# An antibody Fv against archaeal SRP19

An aspartate on a helix marked the centre of this site, held between an arginine and isoleucines of the starting antibody. The target was the archaeal signal recognition particle 19 kDa protein (SRP19).

Target sequence: MSSKKPTVIYPEYFDVRLKRSEGRKVPASEAVKSPNIDELSIILSKLGCDFSISESRHPSNWASSKGCLKVNAQFSKTQLLHKLGAGLKELRKTN

Starting Fv: VH: EVQLQQSGAELVKPGASVKLSCTASGFDIKKAIMHWVKQRPEQGLEWIGRIIPEYGIIRYDPKFQGKATITADTSSNSAYLQVSSLTSEDTAVYYCARSYVGQRDLPYWGQGTSVTVSS VL: DIQMTQTTSSLSASLGDRVTISCRASQDIDYKLNWYQQKPDGTVKLLIYYADKLQSGVPSRFSGSGSGTDYSLTISNLEQEDVATYFCQQSYGLSFTFGGGTKLEIK

Folding the sequences together gives this model.
Amino acid sequence: MSSKKPTVIYPEYFDVRLKRSEGRKVPASEAVKSPNIDELSIILSKLGCDFSISESRHPSNWASSKGCLKVNAQFSKTQLLHKLGAGLKELRKTN
Amino acid sequence: EVQLQQSGAELVKPGASVKLSCTASGFDIKKAIMHWVKQRPEQGLEWIGRIIPEYGIIRYDPKFQGKATITADTSSNSAYLQVSSLTSEDTAVYYCARSYVGQRDLPYWGQGTSVTVSS
Amino acid sequence: DIQMTQTTSSLSASLGDRVTISCRASQDIDYKLNWYQQKPDGTVKLLIYYADKLQSGVPSRFSGSGSGTDYSLTISNLEQEDVATYFCQQSYGLSFTFGGGTKLEIK
């Protein structure tokens, strides 16, 4: 049985200040200002997803000091992106 | 009034472990992120890690991975730091501090716990 | 890891003076910069968050400024109670990091 590669999620995917060409992966309506790993981690926990928090890899130009999440989920990447975006909007309302 | 009350000073031998506590009053740690910060004399402040107690989500600075263990007990409204395999480099004051999800400043700090590792 | 540099390790000034403490990040940290005061007894207090926001209960003679990699804390009308060490801290990265501190003394 081959190992399934985890889905890599960067906070920049949900940053309303970035254009799609700059790394945002969701519409502005599903983005927030300065999303962070802690917020995304909480949403993943609520979704029941297994995940790990990872530092920026030193050989990766994509890597950032904000870190990333490696998610083992049954959702497609597209589904996961929208669930996380919606979760961020909801989390910011209660906070 | 928000307060973080830390456990008392520790004098410990090299090779041992120590477990420090931080008890919150005026707020529920389930609504917060709890942090630990180390300060050696003349060395400034080093962030050790944090726990999000509601979900048990823990992260350490890589320098402290394997050295520090952070836990929380929401029923006693307390966070804990265990430092293992103590050496003279672990002699420091250890602070707990609180932040909120989405805001990554540390507006509330405990009074600090002094740990002295002596041979 | 984001390095935070406070090049001035100690600073001596007179009552009533205006002092500025600098802090530089090794990369752009997007205003994610906080300032803390540590009194000689070890008590730590948040002064400024998000580069220029004054924490509740902190006197208005404290102010913060900066952007990108360069940030400053300004203390106007210096008072005896301001004797302390001042630390900057970035909250941009996965790990928080602090500057080395600037110790302020009244001459």

All structures and mutation effects were inferred from computer predictions, not measured. Binder residues carry VH or VL, numbered sequentially along each chain; unprefixed residues are the target's.

The aspartate, Asp38, formed a salt bridge with VH Arg50, while CDR-H2 and CDR-H3 covered nearby Ile42. VL met the loop around Ser65 and Lys66. Each variant was built on the best design so far, called the parent.

## VL G93N and VL L94V

In CDR-L3, VL Gly93 grazed Ser65 and Lys66. VL Leu94 nestled among Ile37, Ile53, Glu55 and Gly67, sharing a backbone hydrogen bond with Ser65. The prediction was a large regression from the parent. No reliable pose emerged, so contacts could not explain it. Shorter valine may have underfilled the pocket, or asparagine strained the loop.

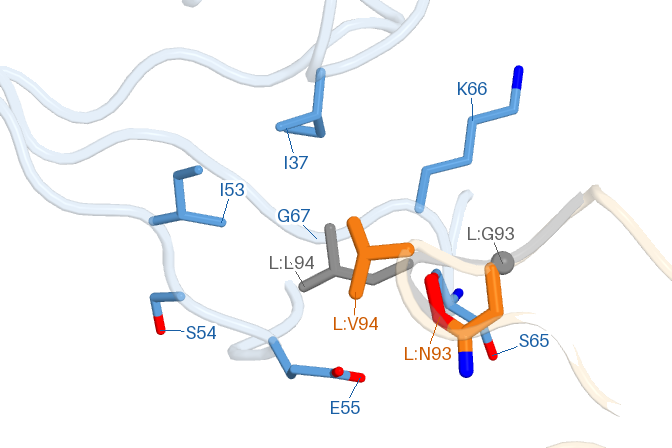
VL L94V and VL G93N near Ile37, Ile53 and Ser65, with old side chains gray, new ones orange and target residues blue. Here and below, any dashes link polar atoms that lie close in one sampled model; the text follows the consensus of the predictions, so the two can differ.

## VH V101I and VL S95P

VH Val101 in CDR-H3 lay against Glu39 and Ile42; VL Ser95 skimmed Glu55. The computed verdict was a severely impaired binder. The complex could not be placed confidently. Proline might have distorted CDR-L3, but neither mutation was tested alone.

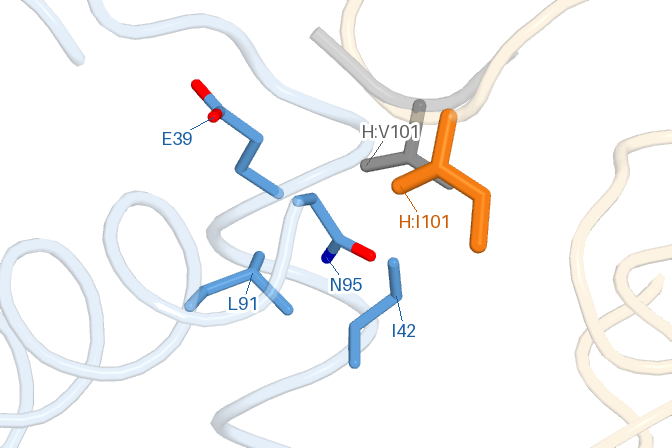
VH V101I beside Glu39, Ile42, Leu91 and Asn95.

## VH G102T and VL K32E

VH Gly102 hardly reached Asn36, Glu39 and Asn95. VL Lys32 in CDR-L1 hydrogen-bonded to Ser34 but sat near the similarly charged Arg17. Modelled in complex, this variant was seemingly a stronger binder, and it became the parent.

VH Thr102 contacted Glu39, Leu91 and Arg92, and VL Glu32 formed a salt bridge with Lys66. Hydrogen bonding to Ser65 shifted from VL Gln27 and VL Leu94 to VL Tyr92. Both added packing and better charge matching plausibly helped.

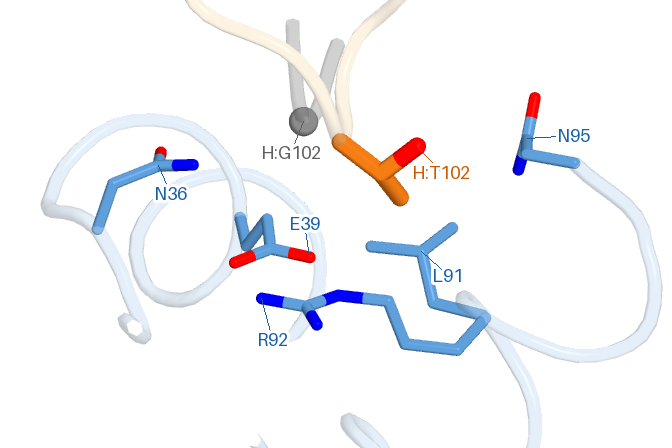
VH G102T beside Glu39, Leu91 and Arg92.

## VH I57P and VH T102G

VH Ile57 in CDR-H2 rested on Ser41, and VH Thr102 on Glu39, Leu91 and Arg92. In the prediction, this variant performed far worse than the parent. Proline made no lasting contact, and glycine only brushed Asn36 and Glu39. Losing packing from both loops probably outweighed new backbone hydrogen bonds elsewhere.

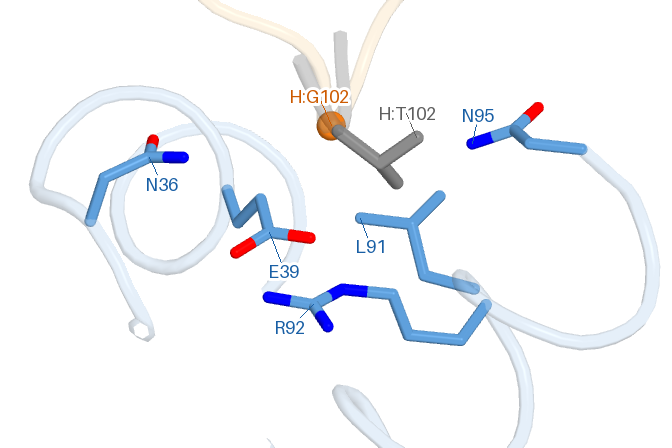
VH T102G near Asn36, Glu39, Leu91 and Arg92.

## VH T102G

Here only VH Thr102, spanning Glu39, Leu91 and Arg92, was reverted. Predicted binding deteriorated. Glycine lost Leu91 and kept only glancing contacts nearby. Because VL Glu32 remained, this isolated a contribution from threonine, which likely filled the space between two target helices.

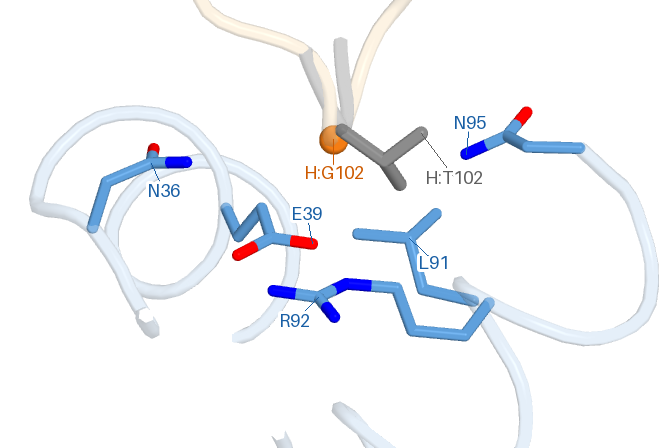
VH T102G with Glu39, Leu91, Arg92 and Asn95.

## VH R104F

VH Arg104 in CDR-H3 lay along Asn36 and formed a salt bridge with Asp38. The computed result was a steep regression from the parent. Phenylalanine touched Asn36, Asp38 and Glu39, but the bridge vanished, as did contact between VH Ile33 and Asp38. Covering carboxylates with a nonpolar ring probably displaced water without supplying a countercharge.

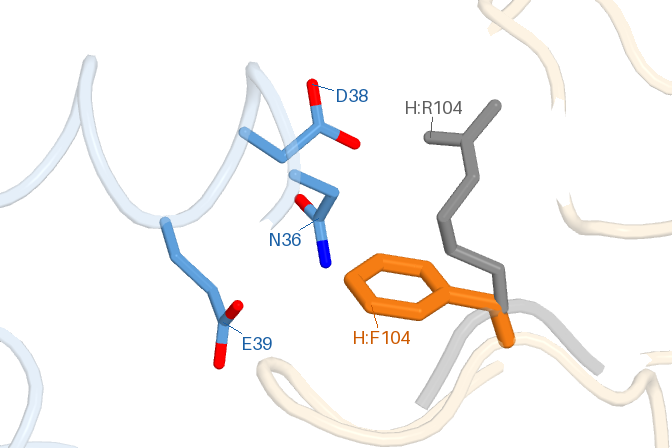
VH R104F beside Asn36, Asp38 and Glu39.

## VH I57D

VH Ile57, against Ser41, became an acid. The predicted verdict was an equivalent binder, and the parent stayed. Aspartate grazed Ser41 and Phe51, while VH Arg59 exchanged its Glu55 salt bridge for contact with Ile53. This position may have been exposed enough to tolerate charge.

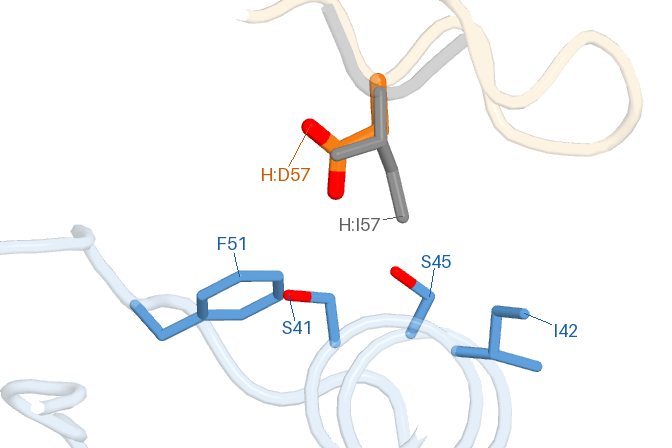
VH I57D near Ser41, Ile42 and Phe51.

## VH Y55S

VH Tyr55 in CDR-H2 covered Ile42, Ser45 and Lys46. The modelled variant appeared to be a weaker binder. Serine kept only a faint contact with Ser45, suggesting that a large side chain was needed to span successive turns of this helix.

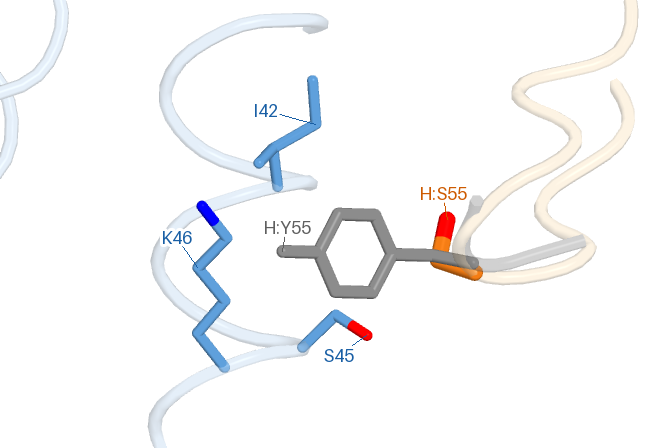
VH Y55S beside Ile42, Ser45 and Lys46.

## VH Y55W and VL Y92N

VH Tyr55 lay on that same helix; VL Tyr92 contacted Ser65 and Lys66, hydrogen-bonding to the former. The variant was predicted to perform on par with the parent, which was retained.

Tryptophan preserved the helix contacts, whereas asparagine largely withdrew. VL Ile2 and VL Gln27 picked up Ser65, and VL Glu32 paired with Arg17. Another aromatic ring seemed acceptable, although opposing effects could have cancelled.

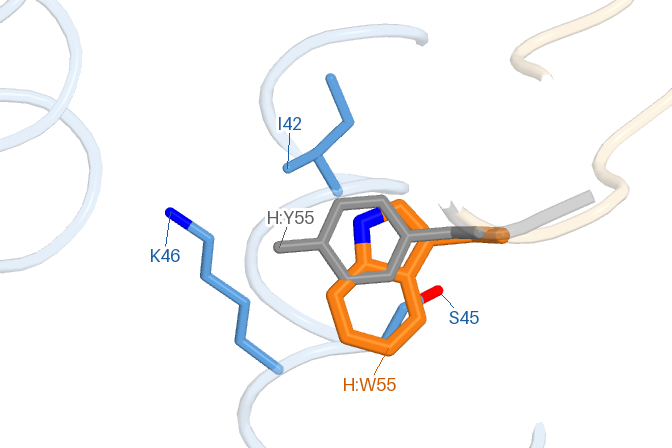
VH Y55W beside Ile42, Ser45 and Lys46.

## VH T102G and VL S95A

VH Thr102 met Glu39, Leu91 and Arg92, while VL Ser95 scarcely reached Glu55. Binding was expected to deteriorate. Glycine again made only marginal contacts, alanine made no consistent one, and VL Tyr92 released Ser65. Losing threonine could account for the result, leaving alanine's effect uncertain.

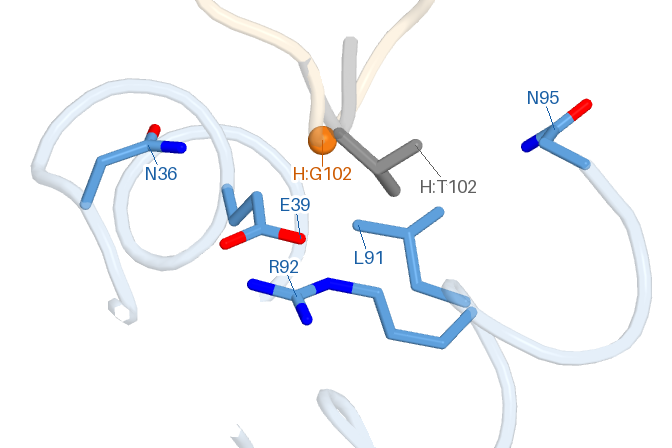
VH T102G near Asn36, Glu39 and Arg92.

## VH I57L

VH Ile57, resting on Ser41, was exchanged for its isomer. The prediction was an improvement on the parent, and the mutation was carried forward. Leucine still touched Ser41, and VH Arg59 lost its Glu55 salt bridge, so the contacts did not explain the gain. Branching farther from the backbone perhaps suited the loop.

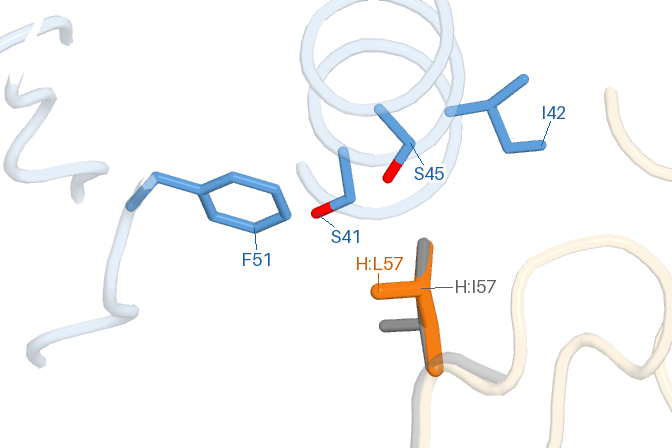
VH I57L near Ser41, Ile42 and Phe51.

## VH R50E and VL Y92D

VH Arg50 in CDR-H2 paired with Asp38, and VL Tyr92 leaned on Ser65 and Lys66. The computed verdict was an impaired binder. VH Glu50 put negative charge beside Asp38. That repulsion probably outweighed new salt bridges from VL Asp92 to Lys66 and from VH Arg59 to Asp38, though the mutations were not separated.

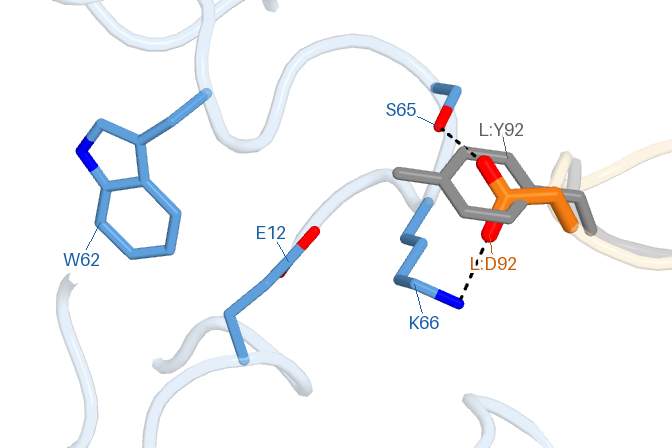
VL Y92D near Trp62, Ser65 and Lys66.

## VH V101I and VH Q103K

VH Val101 now touched Ile42 and Leu91; VH Gln103 had no regular target partner. Modelled with the target, the variant seemed a stronger binder and became the parent.

Isoleucine contacted Ile42 and Asn95, VH Leu57 also reached Ile42, and lysine found no stable partner. Fuller burial of Ile42 was a plausible cause, but lysine's charge might have contributed from a distance. In hindsight, VL S95P looked the likelier problem in the earlier VH V101I variant, although the parents differed.

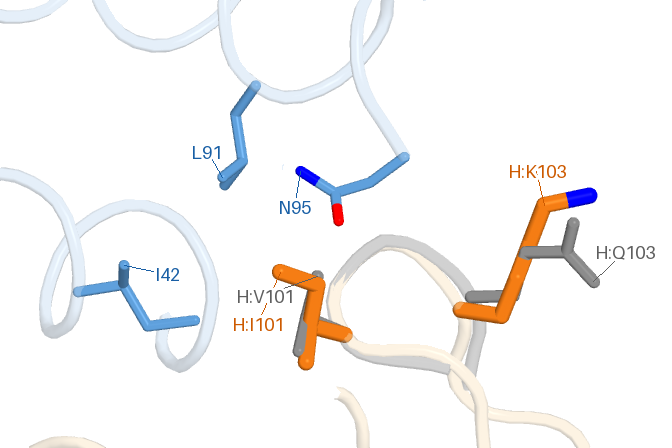
VH V101I and VH Q103K with Ile42, Leu91 and Asn95.

## VH Y55I and VH T102E

VH Tyr55 spanned Ile42, Ser45 and Lys46, and VH Thr102 met Leu91 and Arg92. As computed, the variant performed worse than the parent. Isoleucine traded Lys46 for Ser41, glutamate traded Leu91 for Glu39, and VH Leu57 lost its helix contacts. Poorer packing or adjacent acids may have outweighed new salt bridges from VH Glu54 to Lys46 and VH Arg59 to Glu55.

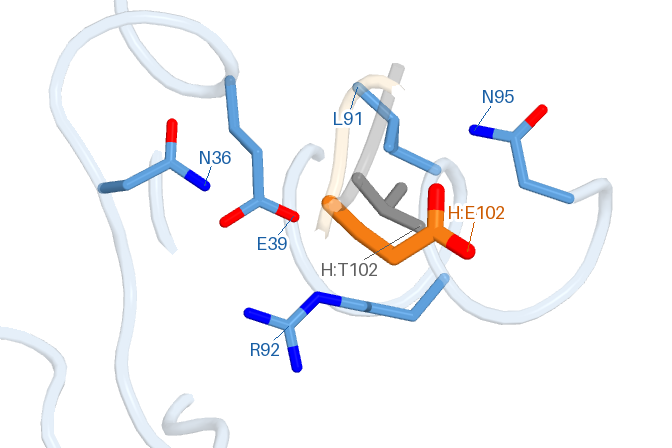
VH T102E beside Glu39, Leu91 and Arg92.

## VH R50H

VH Arg50, bridged to Asp38, became histidine. Predicted binding persisted roughly unchanged, and the parent stayed. Histidine hydrogen-bonded to Asp38, suggesting that a polar partner could serve here without a full positive charge.

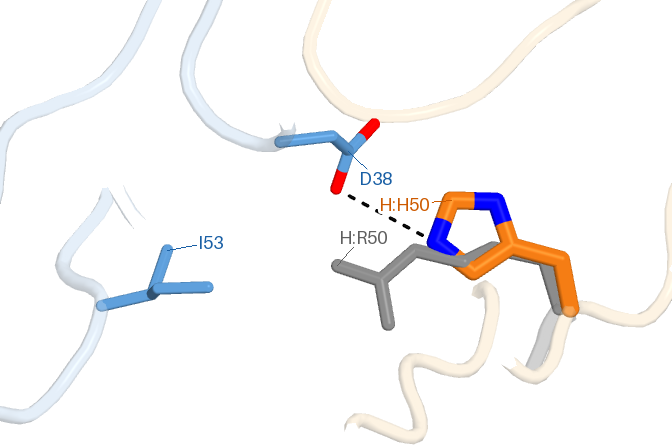
VH R50H near Asp38 and Ile53.

## VH R104H

VH Arg104 still contacted Asn36 and paired with Asp38. This mutation was a predicted regression from the parent. Histidine hydrogen-bonded to Asn36 and the Ser34 backbone but lost Asp38. As with phenylalanine, new contacts apparently could not replace the salt bridge.

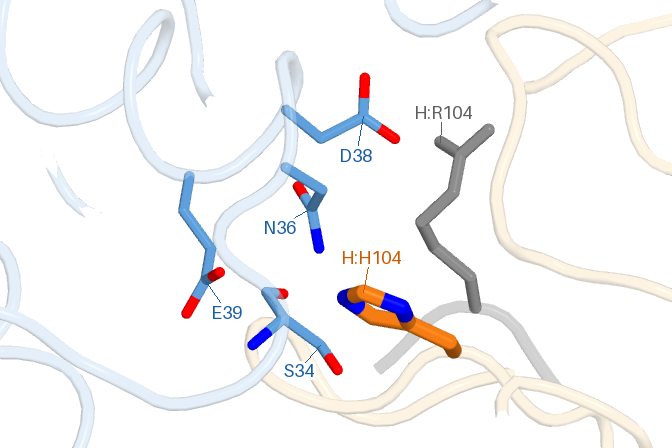
VH R104H near Ser34, Asn36 and Asp38.

## The best design

The best design carried VH I57L, VH V101I, VH G102T, VH Q103K and VL K32E. It was predicted to be far better than the start, with a confidently modelled interface.

Its sequence: VH: EVQLQQSGAELVKPGASVKLSCTASGFDIKKAIMHWVKQRPEQGLEWIGRIIPEYGLIRYDPKFQGKATITADTSSNSAYLQVSSLTSEDTAVYYCARSYITKRDLPYWGQGTSVTVSS VL: DIQMTQTTSSLSASLGDRVTISCRASQDIDYELNWYQQKPDGTVKLLIYYADKLQSGVPSRFSGSGSGTDYSLTISNLEQEDVATYFCQQSYGLSFTFGGGTKLEIK

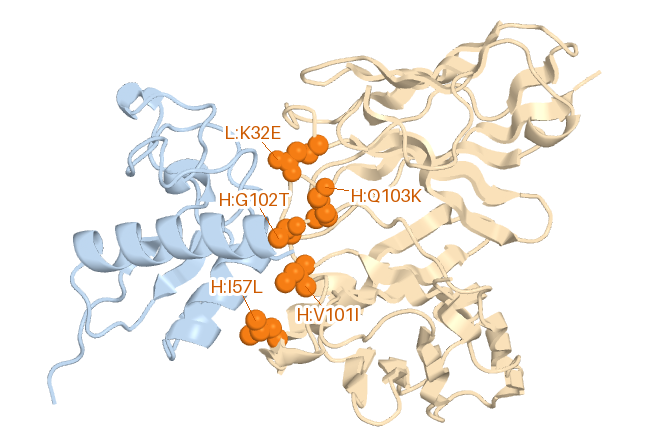
The whole complex, with the target pale blue, the binder pale orange and mutated side chains as orange spheres.

## What this target wanted

At Asp38, the predictions favored arginine at VH 104 and a hydrogen-bond donor, arginine or histidine, at VH 50. Around Ile42, they favored an aromatic ring at VH 55, leucine at VH 57 and isoleucine at VH 101, the last in combination with VH Lys103. Threonine at VH 102 supplied packing against Leu91 and Arg92. The preferred light chain paired VL Glu32 with Lys66 and kept VL Leu94 against Ile37 and Ile53.

The predictions disfavored glycine at VH 102, serine at VH 55, and phenylalanine or histidine at VH 104. Paired mutations also argued, less certainly, against acids facing Asp38 or Glu39, prolines in the contacting loops, and changing VL Gly93 and VL Leu94 together.